# Nanobody substitutions against the Sm-like protein LSM5

Target, eukaryotic LSM5: MANNPSQLLPSELIDRCIGSKIWVIMKGDKELVGILKGFDVYVNMVLEDVTEYEITAEGRRVTKLDQILLNGNNIAILVPGGSPEDGE

Starting nanobody, numbered sequentially along the chain: QVQLQESGGGLVQAGGSLRLSCTVSGRTISDRNFGWFRQAAGKGREFVAAMVGGEGPAYHTDSVKGRFTISKDSAKNTMYLQMNSLKPEDTAVYYCAHLYGDDENNPFLVATNWGQGTQVTVSS

Computed backbone of the complex, before any changes:
Amino acid sequence: MANNPSQLLPSELIDRCIGSKIWVIMKGDKELVGILKGFDVYVNMVLEDVTEYEITAEGRRVTKLDQILLNGNNIAILVPGGSPEDGE
Amino acid sequence: QVQLQESGGGLVQAGGSLRLSCTVSGRTISDRNFGWFRQAAGKGREFVAAMVGGEGPAYHTDSVKGRFTISKDSAKNTMYLQMNSLKPEDTAVYYCAHLYGDDENNPFLVATNWGQGTQVTVSS
């Protein structure tokens, strides 16, 4: 039971990011940055205007995607508002 | 509440090494999910490395792969970032972050608590 007013549930923190950029660090050396359009109770997420960063043996690949449905089981870390958008 | 404090930053010459520490208080490191991020002046945050799960692999961004190593010492309730072969481009404020969640029931962790940062300056 999460009845601690000083500690939010992870889903409550993410709900605050709907409509905003979120930075997703995935299992298996992939990262995504996109606009969170929504998520469901099964932790599936819809992201738009997505930039995917993939680390391969040949180096890092950057791929642009319009919209994806992201299965929550592949997500390791969510960073609200965060982005690797350092202008590089 | 979980409190994070980075230390070990400073001025170092290019090619040198530093080890950053992230000391956790208010709770044991048995929460065990932490990451390192950095922010250079005038830039957005950059992911550096993370240790996810109790025995989980370390993940590193491309620009530090092979040069930086994340580790932890449960006896000292401290996470470390060993930085070798430092370059001026590594100059930034380095933050550790607690990755909050319930590993048993949730498929993801959320970066929720940040330290105050430690400055690393690499001179050429």
């Amino acid at each position: 039971m999460a009845n601690n007013p000083s500690q939010l549930l992870p889903s409550e923190l993410i709900d605050r990011c709907i409509g905003s950029k979120i930075w997703v660090i995935m299992k298996g050396d992939k990262e995504l940055v996109g606009i969170l359009k929504g998520f469901d109770v099964y932790v599936n997420m819809v992201l738009e205007d997505v930039t995917e960063y993939e680390i391969t043996a040949e180096g890092r690949r950057v791929t642009k995607l319009d919209q994806i449905l992201l299965n929550g089981n592949n997500i390791a870390i969510l960073v609200p508002g965060g982005s690797p958008e350092d202008g590089e | 509440q979980v409190q994070l404090q980075e230390s070990g930053g400073g001025l170092v010459q290019a090619g040198g090494s530093l080890r950053l520490s992230c000391t956790v208080s208010g709770r044991t490191i048995s929460d065990r999910n932490f990451g390192w991020f950095r922010q250079a002046a005038g830039k957005g945050r950059e992911f550096v490395a993370a240790m996810v799960g109790g025995e989980g692999p370390a993940y590193h961004t491309d620009s530090v792969k092979g040069r930086f190593t994340i580790s932890k010492d449960s006896a000292k309730n401290t996470m470390y970032l060993q930085m070798n072969s430092l370059k001026p481009e590594d100059t930034a404020v380095y933050y550790c972050a607690h990755l909050y969640g319930d590993d048993e029931n949730n498929p993801f962790l959320v970066a929720t608590n940040w330290g105050q940062g430690t400055q690393v300056t690499v001179s050429s």

Every structure and binding effect described here, however plausible, is a prediction and was not measured.

## p.Pro107Gln, p.Phe108Met and p.Val110Gly

These three CDR3 substitutions were predicted to impair binding, so the starting design remained the template. The mutant could not be placed reliably on LSM5. In the template, Phe108 lay against the target's Pro10, Ile14, Val43, Ile75 and Leu78, Val110 met Pro10, Ile14 and Pro80, and Pro107 made only glancing contact. Losing an aromatic ring and a valine side chain probably weakened this hydrophobic cluster, although no single change could be blamed.

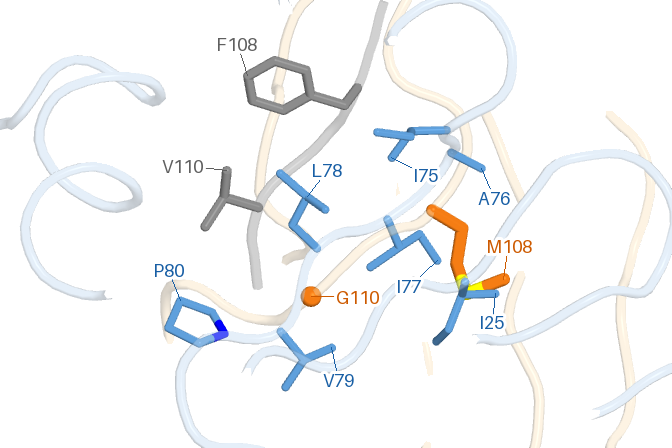
Substitutions p.Phe108Met and p.Val110Gly overlaid on the earlier pose near target Ile75 to Pro80, with old side chains gray, new ones orange and target residues blue. Dashes in these pictures mark polar contacts in a single prediction; the discussion ignores those that don't recur across predictions.

## p.Leu99Ile

Predicted affinity was lower with p.Leu99Ile, and it was dropped. CDR3 Leu99 had rested on the target's Ile77, whereas the mutant had no dependable pose. Isoleucine is just as hydrophobic but branches closer to the backbone, so shape probably mattered here.

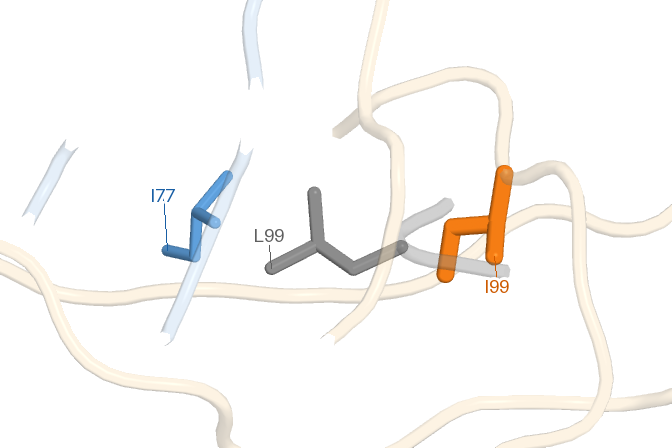
Substitution p.Leu99Ile beside target Ile77.

## p.Phe108Ile and p.Val110Met

The calculation disfavored this pair, and the template stayed. Both positions had shared the target's Pro10 and Ile14, but the mutant gave no trustworthy complex. The new side chains were still nonpolar, suggesting that hydrophobicity alone was not enough at one or both sites.

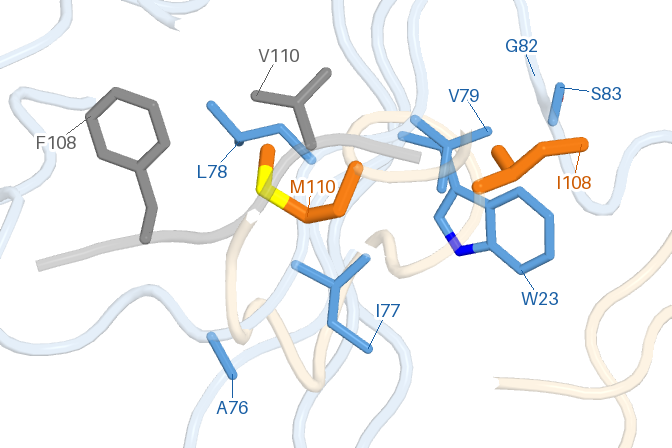
Substitutions p.Phe108Ile and p.Val110Met overlaid on the earlier pose near target Trp23 and Ala76 to Val79.

## p.Glu104Asp and p.Thr112Val

Together, these CDR3 substitutions were predicted to be strongly advantageous, and the mutant became the template. Thr112 had only grazed Leu13 in a target helix, while Val112 packed against it. Swapping a hydroxyl for a methyl suits a leucine neighbor and offered the likelier explanation. Position 104 made no lasting contact as either acid, but its contribution was not tested separately.

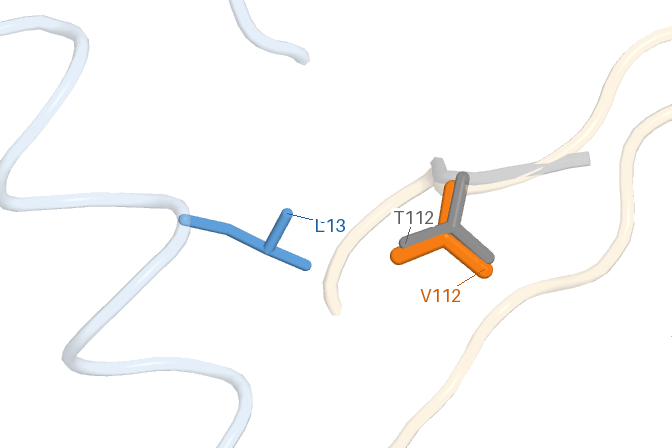
Substitution p.Thr112Val beside target Leu13.

## p.Ala111Ser

Adding a hydroxyl with p.Ala111Ser was predicted to be very damaging, and alanine was kept. CDR3 Ala111 had formed a backbone hydrogen bond with the target's Leu78 and packed against Val79. The mutant had no reliable pose, perhaps because a polar group was costly to bury against this nonpolar strand.

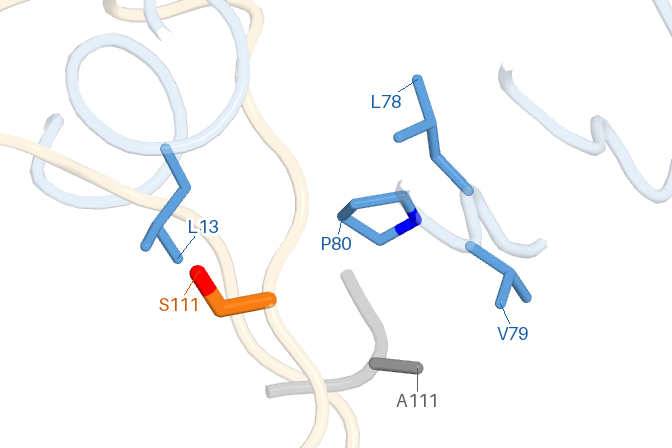
Substitution p.Ala111Ser overlaid on the earlier pose near target Leu13, Leu78, Val79 and Pro80.

## p.Tyr59Phe

In CDR2, p.Tyr59Phe was predicted to be harmless, though it offered no gain and was not retained. Tyr59 had touched the target's Ala76, and Phe59 made no persistent contact. That contact apparently counted for little.

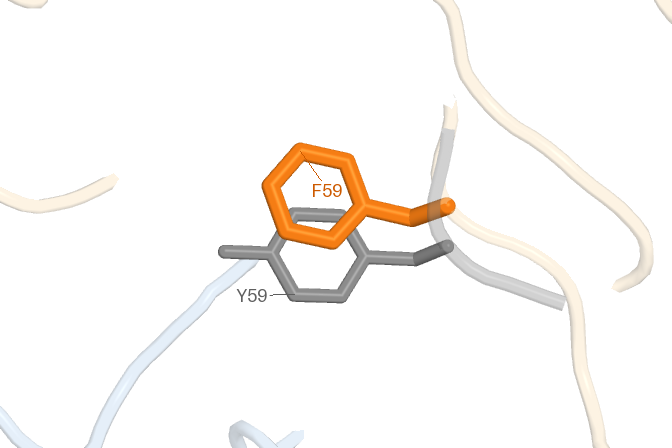
Substitution p.Tyr59Phe, with the old binder overlaid on the new pose and no target residue near enough to draw.

## p.Asn106Pro

This CDR3 substitution was predicted to improve binding and was carried forward. Asn106 had just brushed the target's Pro10, whereas Pro106 packed against both Pro10 and Val43. The binder's Phe108 also gained contact with target Gly72. Proline's nonpolar ring suited this patch, and it may also have stiffened the loop in a useful shape.

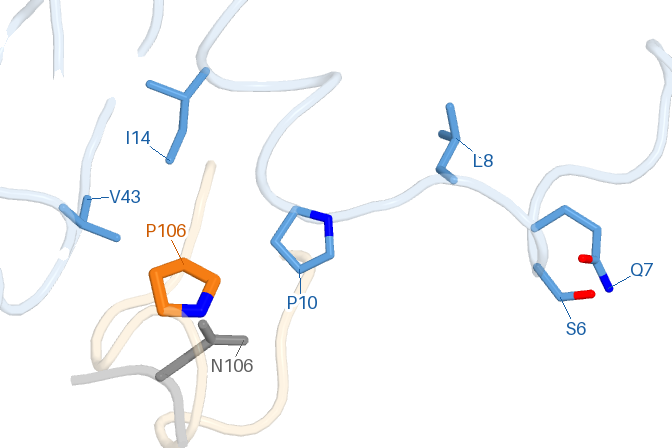
Substitution p.Asn106Pro near target Leu8, Pro10, Ile14 and Val43.

## p.Arg27Val, p.Asn105Tyr and p.Phe108Trp

This combination was predicted to be harmful, leaving the template unchanged. CDR3 Tyr105 reached the target's Val43 and hydrogen-bonded to the Val41 backbone, where asparagine had only skimmed Pro10. Trp108 added target Pro10 and Met45 but gave up Ala76, and the binder's Pro107 lost its packing on Gly72. In CDR1, Val27 lacked arginine's faint contact with target Ser6. The larger rings may have shifted the loop, but the contacts did not clearly explain the result.

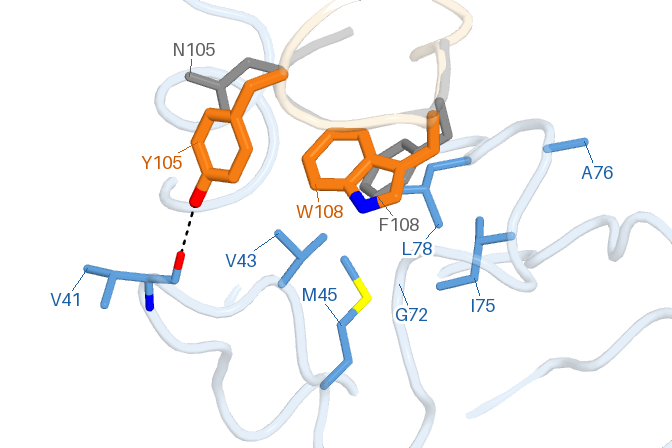
Substitutions p.Phe108Trp and p.Asn105Tyr near target Val41, Val43, Met45, Gly72 and Ala76.

## p.Arg27Thr, p.Val52Asp and p.Gly101Asn

Predicted affinity was higher with these substitutions, one in each CDR, and all three entered the template. None of the new residues held a steady contact with LSM5. Position 27 lost its slight touch on target Ser6, the binder's Tyr100 lost its hydrogen bond and packing with Leu8, and Pro107 left Asn73. The contacts therefore did not account for the gain.

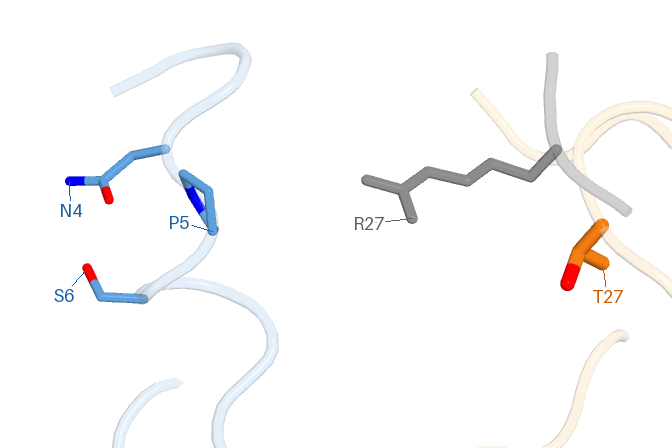
Substitution p.Arg27Thr near target Asn4, Pro5 and Ser6.

## p.Tyr59Phe, p.Tyr100Gln and p.Leu109Glu

This mutant was disfavored by the calculation and set aside. CDR3 Gln100 kept tyrosine's contact with target Pro10 but lost Leu13. Glu109 preserved the backbone hydrogen bonds to target Ala76 and Leu78 but no longer packed on Ile77. Since p.Tyr59Phe had been neutral alone, the likelier cause was one or both polar replacements facing nonpolar surface.

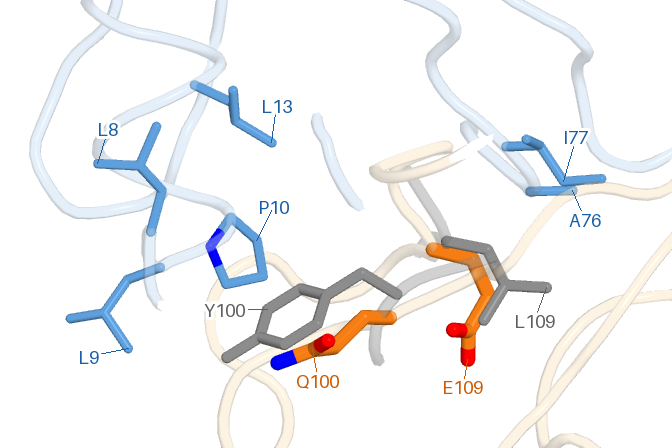
Substitutions p.Leu109Glu and p.Tyr100Gln near target Pro10, Leu13, Ala76 and Ile77.

## p.Ala50Ile, p.Tyr59Phe and p.Pro107Ser

These changes were predicted to impair binding severely, and none was kept. Ser107 lost proline's packing on target Gly72 and only grazed Lys27 and Ile75, while the binder's Phe108 also lost Gly72. In CDR2, Ile50 came no closer to packing on target Ile77 than alanine had, and Phe59 lost a marginal contact with Ala76. A looser CDR3 was a plausible cause, although crowding by Ile50 could not be excluded.

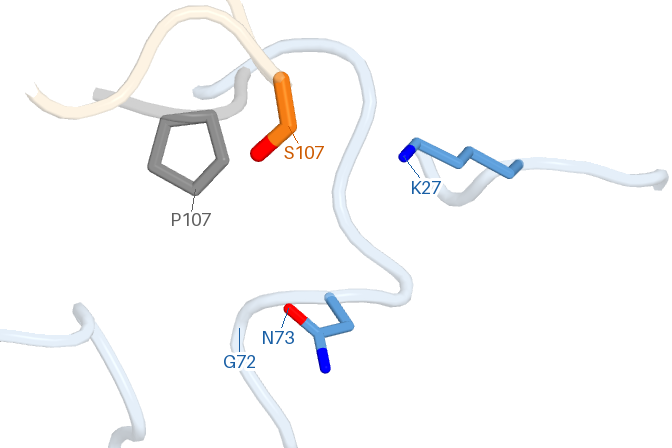
Substitution p.Pro107Ser near target Lys27, Gly72 and Asn73.

## p.Tyr100Gln and p.Val110Pro

Predicted affinity was far lower for this pair, so the template stood. Tyr100 had covered the target's Pro10 and Leu13, and Val110 had met Leu78 and Pro80. No credible complex emerged for the mutant. Proline may have distorted the backbone between hydrogen-bonded binder residues 109 and 111, on top of any cost from losing the tyrosine ring.

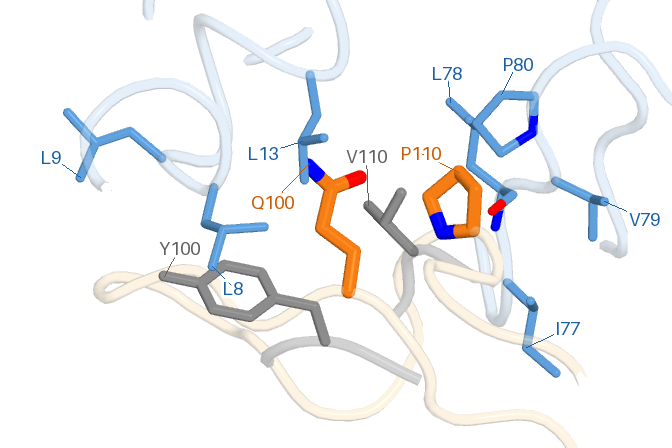
Substitutions p.Val110Pro and p.Tyr100Gln overlaid on the earlier pose near target Leu13 and Ile77 to Pro80.

## p.Leu109Ile

On its own, p.Leu109Ile was predicted to be highly damaging and was discarded. Leu109 had paired its backbone with the target's Ala76 and Leu78 while its side chain lay on Ile77. The mutant could not be positioned with confidence. Branching next to the backbone may have fitted poorly in this spot.

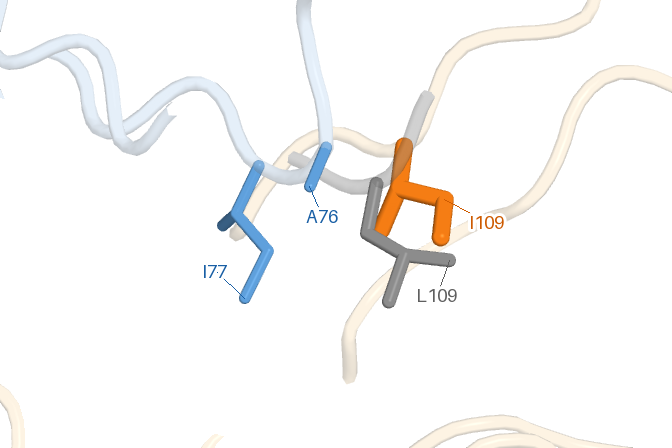
Substitution p.Leu109Ile beside target Ala76 and Ile77.

## p.Tyr100Phe, p.Leu109Thr and p.Ala111Gly

The calculation strongly disfavored this triple mutant, and it was not adopted. With no reliable pose, only the old contacts offered clues. Threonine branches as isoleucine does, glycine removed the methyl that had met target Val79, and phenylalanine removed the hydroxyl from the ring over Pro10 and Leu13. Their effects could not be separated.

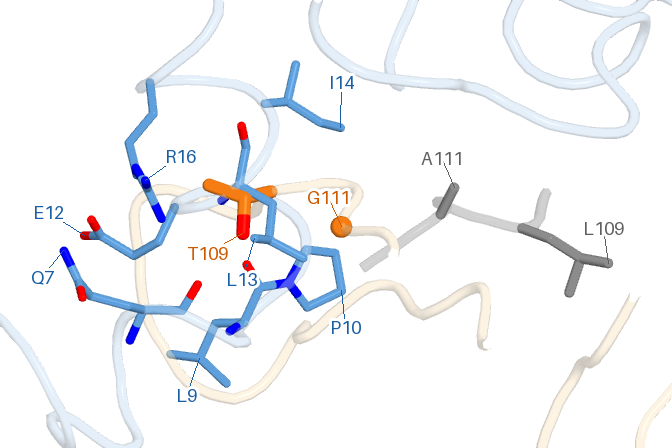
Substitutions p.Leu109Thr and p.Ala111Gly overlaid on the earlier pose, with target residues including Pro10, Leu13 and Ile14.

## p.Leu109Trp

The bulkier p.Leu109Trp was predicted to be tolerated, with no advantage, so leucine stayed. Trp109 kept the backbone hydrogen bonds to target Ala76 and Leu78 and the packing on Ile77. Like leucine, tryptophan is hydrophobic and unbranched at its first side-chain carbon, which may have mattered more than size.

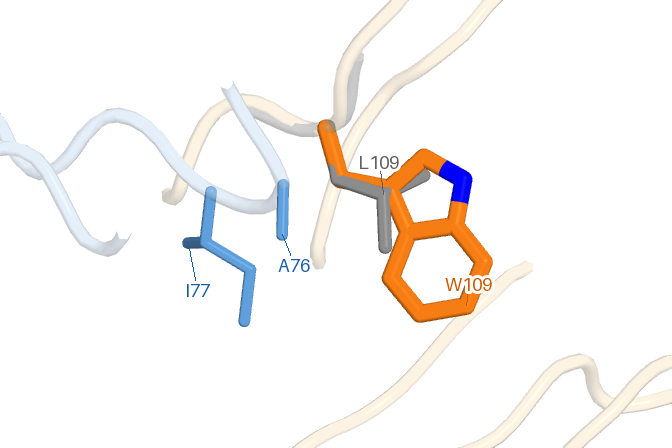
Substitution p.Leu109Trp beside target Ala76 and Ile77.

## p.Tyr100Trp

Predicted affinity was essentially unchanged by p.Tyr100Trp, and the template was retained. Trp100 kept contact with target Leu13 but traded Pro10 for packing on Pro5 and a hydrogen bond to its backbone. The gains and losses seemed to cancel.

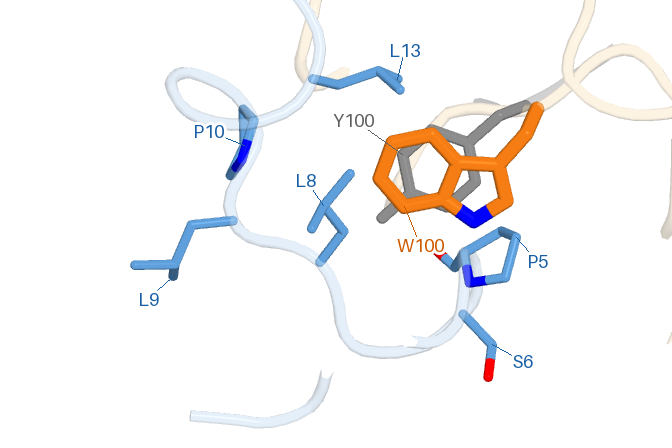
Substitution p.Tyr100Trp near target Pro5, Pro10 and Leu13.

## The final design and what LSM5 wants

The best design carried p.Arg27Thr, p.Val52Asp, p.Gly101Asn, p.Glu104Asp, p.Asn106Pro and p.Thr112Val. Its predicted binding was far better than the starting nanobody's, with moderate confidence in the modelled interface.

Final sequence: QVQLQESGGGLVQAGGSLRLSCTVSGTTISDRNFGWFRQAAGKGREFVAAMDGGEGPAYHTDSVKGRFTISKDSAKNTMYLQMNSLKPEDTAVYYCAHLYNDDDNPPFLVAVNWGQGTQVTVSS

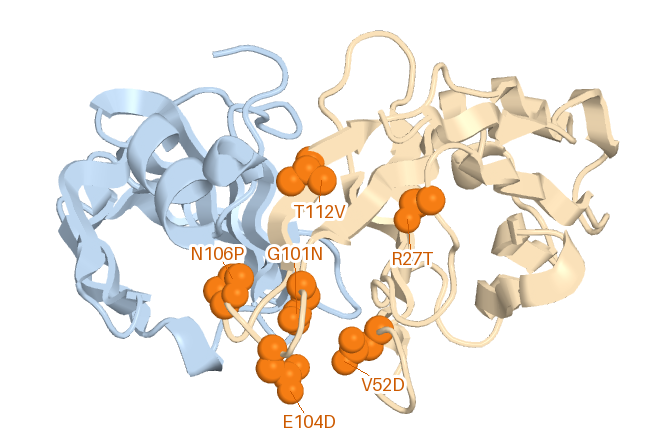
The final complex, with LSM5 pale blue, the nanobody pale orange and side chains that differ from the start as orange spheres.

The predictions favored a CDR3 that paired the backbone of residues 109 and 111 with the target strand at Ala76 and Leu78, surrounded by well-fitted nonpolar side chains. The binder's framework Phe37 and Phe47 covered target Trp23 and Ile25, though neither was varied.

On the binder, the calculations preferred leucine at 99 and leucine or tryptophan at 109, both against target Ile77, and alanine at 111 against Val79. Tyrosine or tryptophan at 100 and valine at 112 suited target Leu13, and proline at 106 suited Pro10. Pro107, Phe108 and Val110 appeared worth keeping, although they were only replaced in combinations.

The clearest changes to avoid were isoleucine at binder positions 99 or 109 and serine at 111. Less directly, the predictions also argued against polar side chains at 100 and 109, and against glycine or proline at 110.